Interviewer: The target is an ABM domain-containing protein from Streptomyces.

Target sequence: MPLPETNDAGRGSVMFVNRFTLSGSAEDFEAAFAGTAEFLCRRPGFRWHTLLVPAETGHRAAGTRPQYVNVAVWDDEASFRAALAHPNFPAHAAALRALSTSEPALYRHRQVRVAPDVPAPSGPGGWSV

Starting minibinder: SLTKAEIAAAYAAAAEALIEKLVKEYKEKNGGKVSDDEISNYTAHLEWNFAALTYEELEKLLQ

In silico complex, binder last:
């Protein structure tokens, strides 16, 4: 039986998830990543990204190398691939490779939910979202 | 001798050829039954991880 085709017909935003295992210092990695992100965020079709660390670190043993996850959203796969094909990207990739290994994966959205009523922030002062 | 632009073009061509070769092998290894999404994901993996290779490294992998 053939698998059903996606409803997007290959359209729609893609999410690039990249897990990094550091071999260098976190400070050096974050600096190199900031340079890479600054370059990529100017490419056509970039939407947003976030670089993440585990929220809970207290119960894992010493000797575990630090891990970061980047989640980036692009307008479509073509925009993402064009960004990686840019002639200036290899220098950024090399800087990250000097400090880490990575396990990249590209995803499509299958389900998306947003809270139906997002209340105004109730805390003091400003917003952070 | 080669200009910087010609070296960059040769690098890009070698990287593209390597990725095409590995994607073809990936398809063959799986009996030709890989979805477009699986190919896209594998290609993205290769594009990210190979971007830092030197021209010499790319050429050795093409052999």
């Amino acid at each position: 039986m053939p698998l059903p085709e996606t409803n997007d017909a290959g359209r729609g935003s893609v999410m690039f998830v990249n897990r990094f295992t550091l071999s260098g210092s976190a400070e050096d990695f974050e600096a190199a990543f900031a340079g890479t992100a600054e370059f990529l965020c100017r490419r056509p079709g970039f939407r947003w990204h976030t670089l993440l660390v585990p929220a809970e670190t207290g119960h894992r043993a010493a000797g575990t190398r630090p891990q970061y996850v980047n989640v980036a959203v692009w307008d479509d796969e073509a925009s993402f691939r064009a960004a990686l094909a840019h002639p200036n990207f290899p220098a950024h990739a090399a800087a990250l490779r000097a400090l880490s290994t990575s396990e990249p994966a590209l995803y499509r959205h299958r389900q998306v939910r947003v809270a139906p009523d997002v209340p105004a922030p109730s805390g003091p002062g400003g917003w952070s979202v | 001798s080669l200009t910087k632009a010609e070296i960059a073009a040769a690098y890009a061509a070698a990287a593209e050829a390597l990725i095409e070769k590995l994607v073809k092998e990936y398809k063959e290894k799986n009996g030709g039954k890989v979805s477009d999404d699986e190919i896209s994901n594998y290609t993205a993996h290769l594009e990210w991880n190979f971007a830092a290779l030197t021209y010499e490294e790319l050429e050795k992998l093409l052999q």

Designer: Every structure here, and every gain, loss or tie, is a computational estimate rather than a measurement.

Interviewer: The first candidate is E47D. Glu47, on the binder's second helix, lies against the target's Arg81 and forms a salt bridge with it. What happens?

Designer: It scores below the starting design, and its placement on the target is uncertain. Aspartate keeps the charge but is one carbon shorter, so reach probably matters.

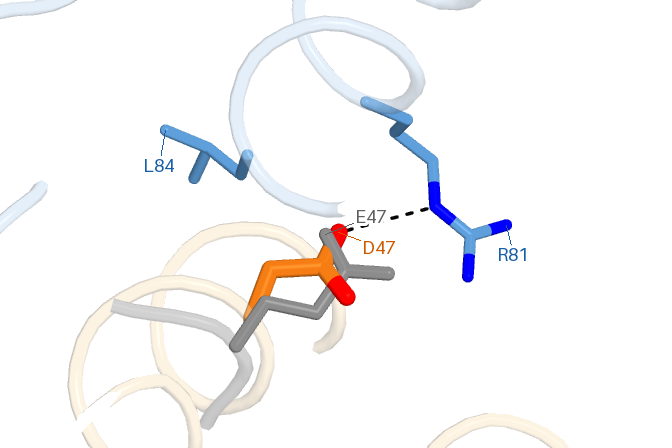
E47D, with the old side chain gray, the new one orange, and target residues Arg81 and Leu84 blue. Each close-up shows one of several predicted models, with close polar atoms joined by dashes; the text goes by what most predictions agree on, which may be fewer bonds.

Interviewer: On the same helix, Asp37 forms a salt bridge with the target's Arg108. How does D37Q fare?

Designer: Below the start, with no reliable bound structure. Glutamine can form hydrogen bonds, but this loop arginine may need a charged partner.

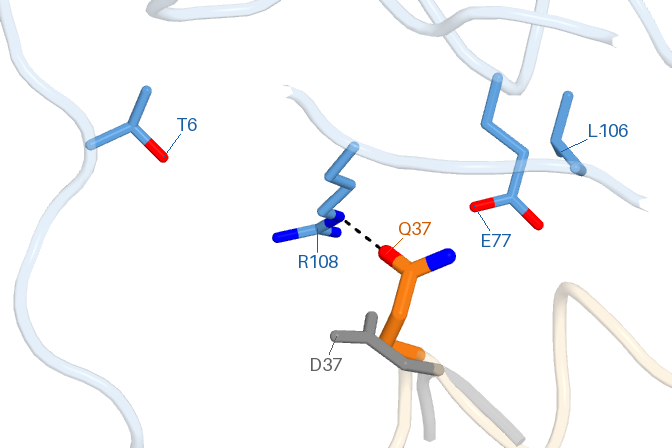
D37Q with target residues Glu77, Leu106 and Arg108.

Interviewer: And A44W? Ala44 sits midway along that helix, against the target's Phe80 and Leu106.

Designer: That scores below the start. The new contacts are unclear, but tryptophan is probably too bulky for a spot where a methyl group already meets the target.

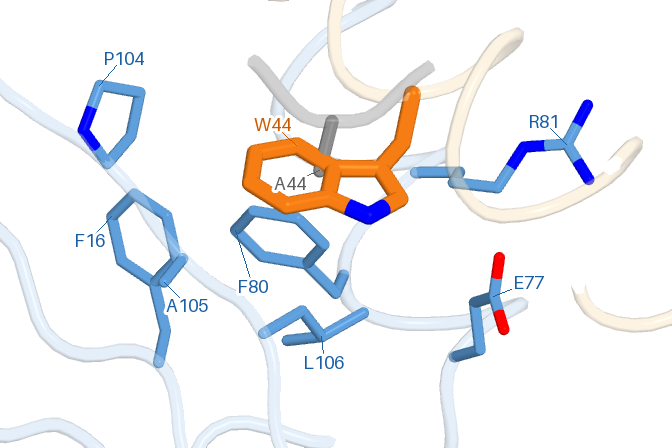
A44W among target residues including Phe80, Arg81 and Leu106.

Interviewer: E57Q changes the third helix, where Glu57 pairs with the charge of the target's Arg97. What follows?

Designer: It comes out about level with the start, which remains the current lead. Gln57 has no lasting target contact, suggesting that this salt bridge contributes little.

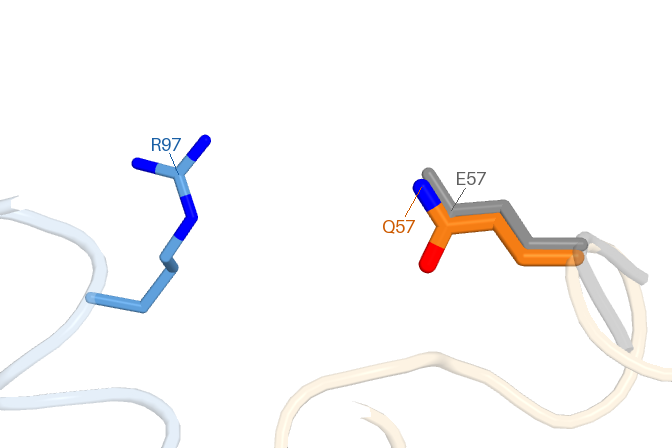
E57Q with the target's Arg97.

Interviewer: What about W48T? On the second helix, Trp48 touches the target's Phe16, Phe20, Leu84, Phe89, Leu96 and Pro104, and hydrogen-bonds to its Ser102.

Designer: The candidate falls below the current lead and cannot be placed with confidence. Threonine is presumably too small to fill the hydrophobic pocket that the indole ring occupies.

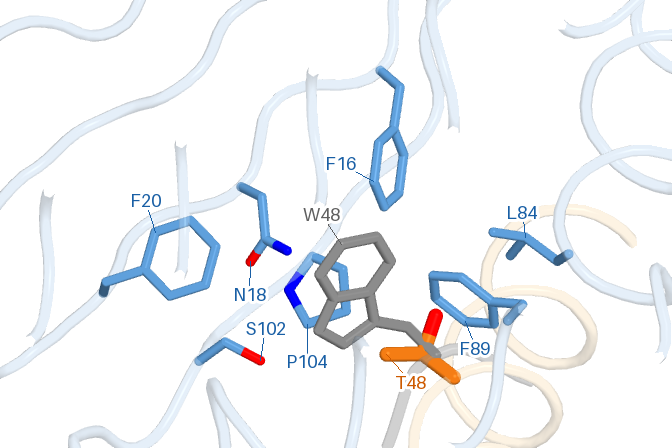
W48T laid onto the earlier design's pose, with target residues including Phe16, Phe20, Phe89 and Ser102.

Interviewer: One turn along, Ala51 rests on the target's Phe89. What does A51T do?

Designer: It scores below the current lead, leaving the binding geometry unresolved. Threonine's branch and hydroxyl may fit poorly against that aromatic ring.

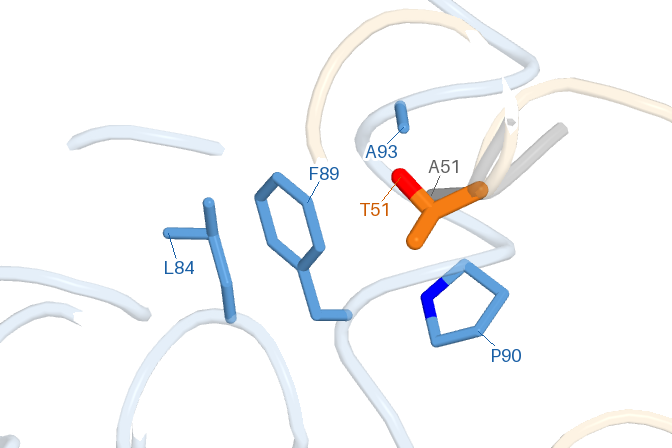
A51T with target residues Leu84, Phe89, Pro90 and Ala93.

Interviewer: Asn49, also on the second helix, hydrogen-bonds to the target's Ser102. Where does N49I land?

Designer: Below the current lead, without a trustworthy picture of the complex. Isoleucine puts a branched, nonpolar group near a polar strand residue, which could be a mismatch.

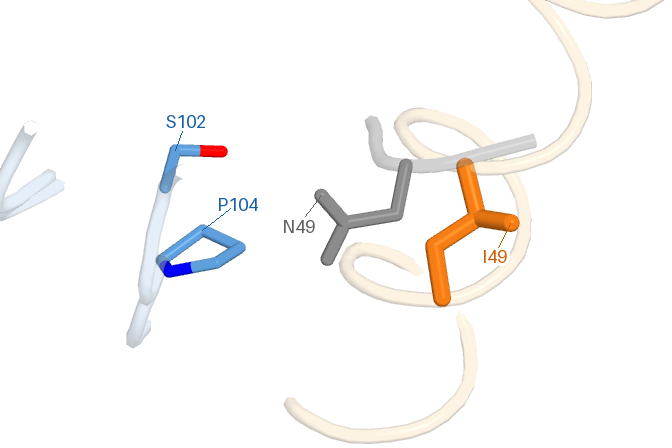
N49I laid onto the earlier design's pose, beside the target's Ser102 and Pro104.

Interviewer: And N49Y, replacing that same partner of Ser102 with tyrosine?

Designer: It also scores below, and its contacts are uncertain. Offering a hydroxyl is not enough, so asparagine's compact shape may be what both replacements lack.

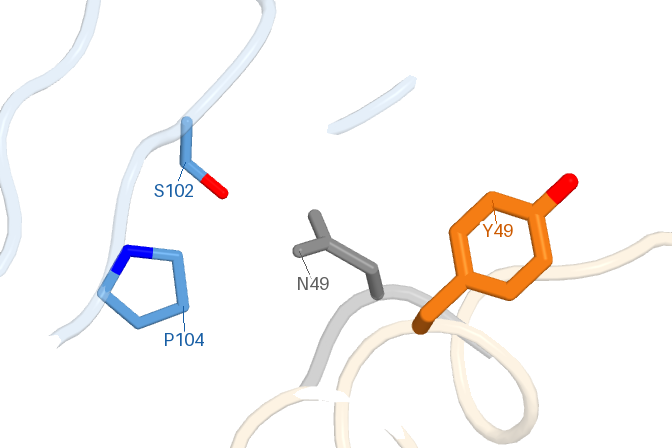
N49Y laid onto the earlier design's pose, beside the target's Ser102 and Pro104.

Interviewer: D37A returns to the aspartate paired with the target's Arg108. How does alanine do?

Designer: It scores below the current lead, with no dependable placement. A longer and a shorter neutral residue both lose ground, which points to the missing negative charge.

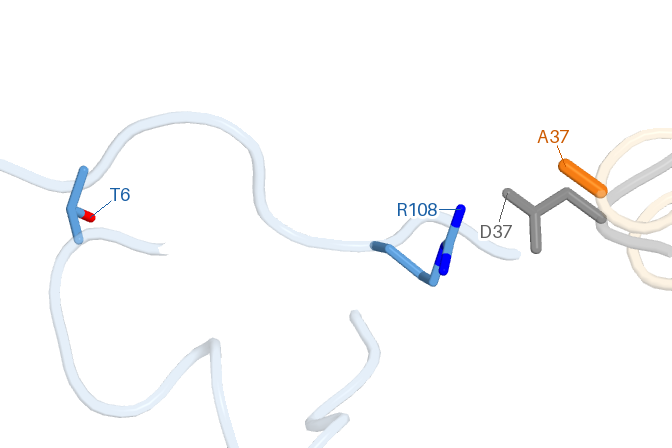
D37A with target residues Thr6 and Arg108.

Interviewer: Ser40, on the second helix, hydrogen-bonds to the target's Glu77. What comes of S40T?

Designer: The candidate ends up below the current lead, and how it docks is unclear. The hydroxyl survives, so the added methyl group may crowd the site or turn the hydroxyl away.

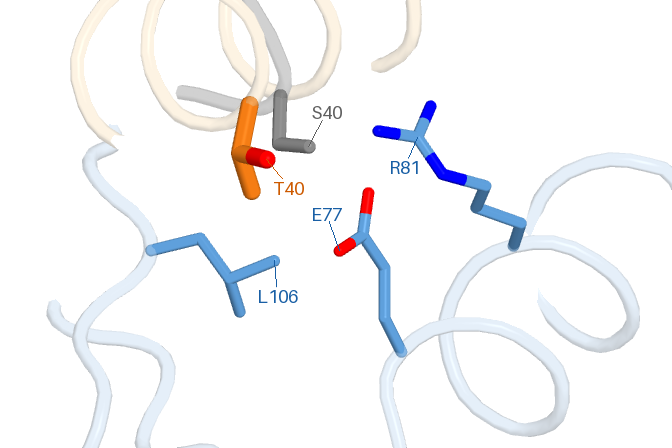
S40T with target residues Glu77, Arg81 and Leu106.

Interviewer: A15R is on the first helix, where Ala15 has no consistent contact with the target. What is the result?

Designer: It scores above the start and becomes the current lead. Arg15 makes no consistent contact either, and the binder's Asn49 loses its hydrogen bond to the target's Ser102, so that bond appears dispensable. The contacts don't explain the gain.

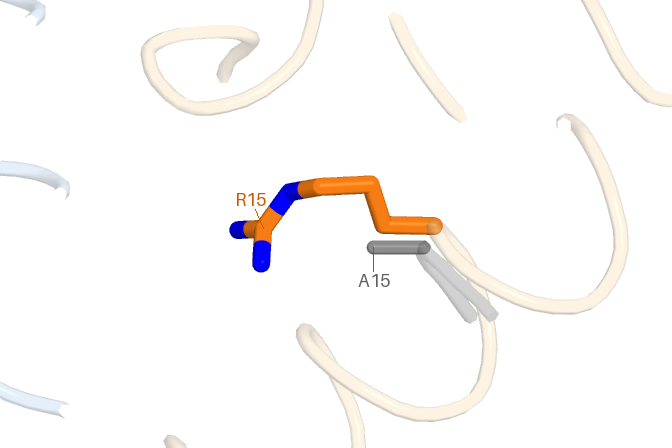
A15R, with no target residue close enough to be drawn.

Interviewer: With Arg15 carried forward, what about S40Y, at the serine bonded to the target's Glu77?

Designer: That scores far below the current lead. No convincing arrangement emerges, but the large ring probably cannot fit where serine does.

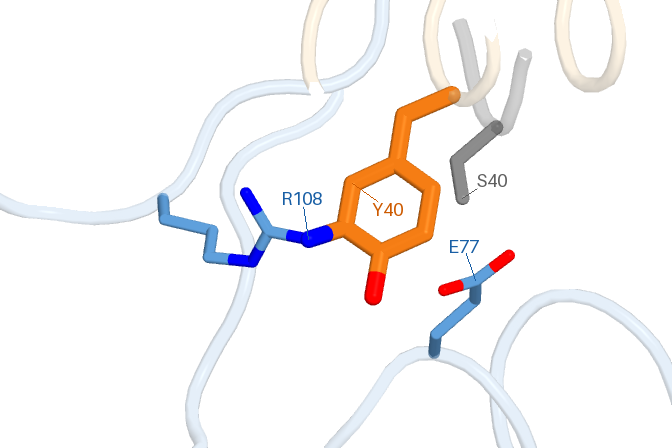
S40Y with target residues Glu77 and Arg108.

Interviewer: Ala52, at the end of the second helix, lies against the target's Ala93 and Ala94. How does A52V compare?

Designer: It lands far below the current lead, with its position on the target in doubt. Contacts between alanines suggest closely spaced helices, with little room for two more methyl groups.

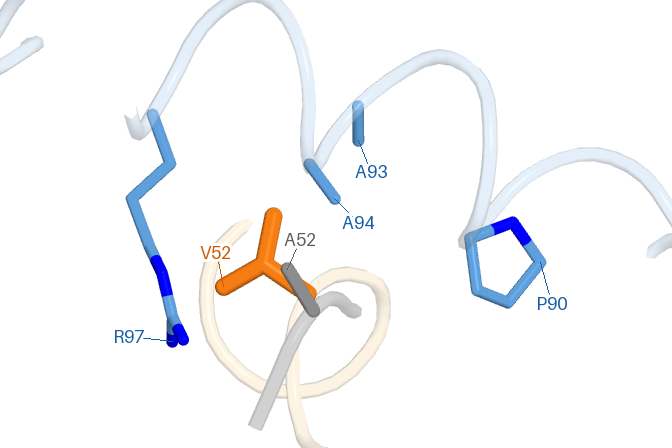
A52V with target residues Pro90, Ala93, Ala94 and Arg97.

Interviewer: His45, in the middle of that binder helix, touches the target's Pro104. What does H45Q bring?

Designer: It scores far above the current lead and takes its place. Gln45 still touches Pro104 and adds a hydrogen bond to its backbone, while the binder's Trp48 gains contact with the target's Asn18. The flexible amide may reach the strand's backbone more easily than a rigid histidine ring can.

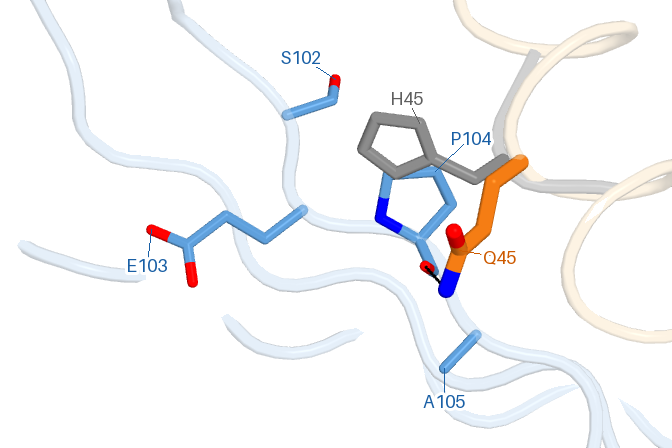
H45Q with target residues Ser102, Glu103, Pro104 and Ala105.

Interviewer: The binder now carries Arg15 and Gln45, and Ser40 still bonds to the target's Glu77. And S40V?

Designer: Far below the current lead. Val40 touches Glu77, but the hydrogen bond is gone. Taken with threonine and tyrosine, this suggests the site needs a very small side chain, ideally with a hydroxyl for the carboxylate.

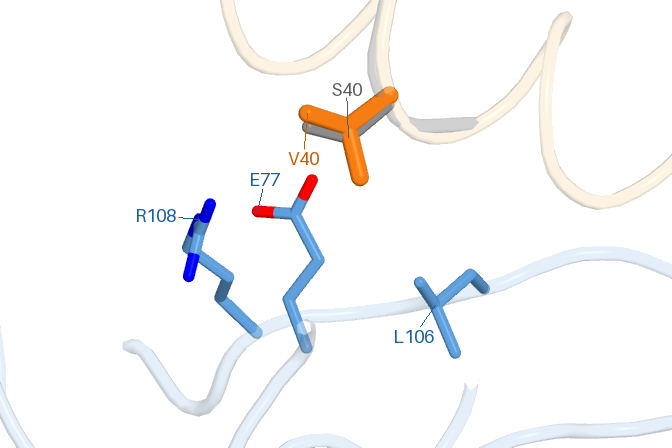
S40V with target residues Glu77, Leu106 and Arg108.

Interviewer: On the binder's first helix, Glu16 has no persistent target contact. What happens with E16F?

Designer: It scores above the current lead and is kept. The binder's new Phe16 rests against the target's Ala85, plausibly extending the nonpolar interface to the first helix.

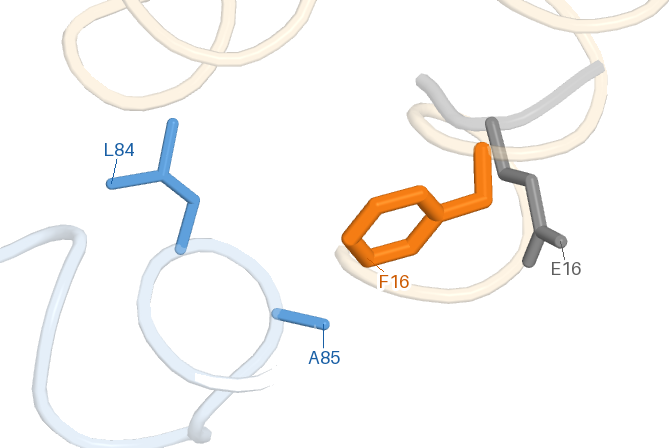
E16F with target residues Leu84 and Ala85.

Interviewer: Which design is best overall?

Designer: The one combining the substitutions A15R, E16F and H45Q. It scores far above the start, and its interface is predicted with confidence.

Its sequence is: SLTKAEIAAAYAAARFALIEKLVKEYKEKNGGKVSDDEISNYTAQLEWNFAALTYEELEKLLQ

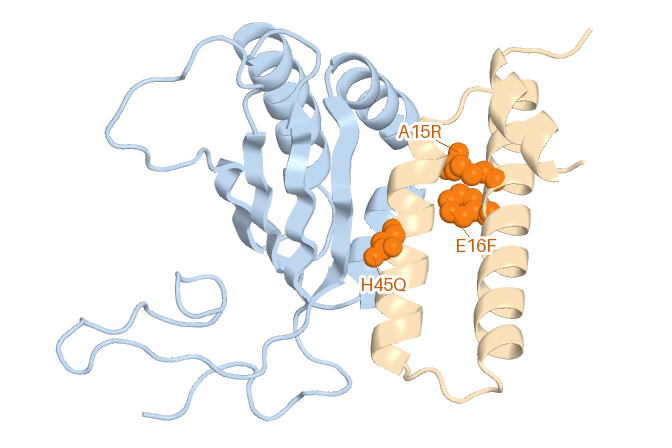
The whole final complex, with the target pale blue, the binder pale orange and the side chains that differ from the start as orange spheres.

Interviewer: What does this target want from a binder?

Designer: The predictions favor an interface carried by the binder's second helix, with a large aromatic, Trp48, in the target's hydrophobic pocket. Around it, binder positions 44, 51 and 52 favor alanine over the larger residues tried.

They also favor acidic side chains facing two target arginines: Asp37 for Arg108, and Glu47, with its full length, for Arg81. The charge on the binder's Glu57 seems optional.

Along the target's strand, amides are favored. The binder's Asn41, never varied, bonds to the backbone of the target's Leu106. Its Gln45 and Asn49 both touch the target's Pro104 in the final model, though neither retains its earlier hydrogen bond, so fit may matter as much as bonding. Binder position 40 favors serine, facing the target's Glu77. On the first helix, Phe16 adds a nonpolar contact, and Arg15 helps for reasons the contacts leave open.

The changes to avoid, by these predictions, are adding bulk at binder positions 40, 44, 49, 51 or 52, neutralizing Asp37, shortening Glu47 and shrinking Trp48.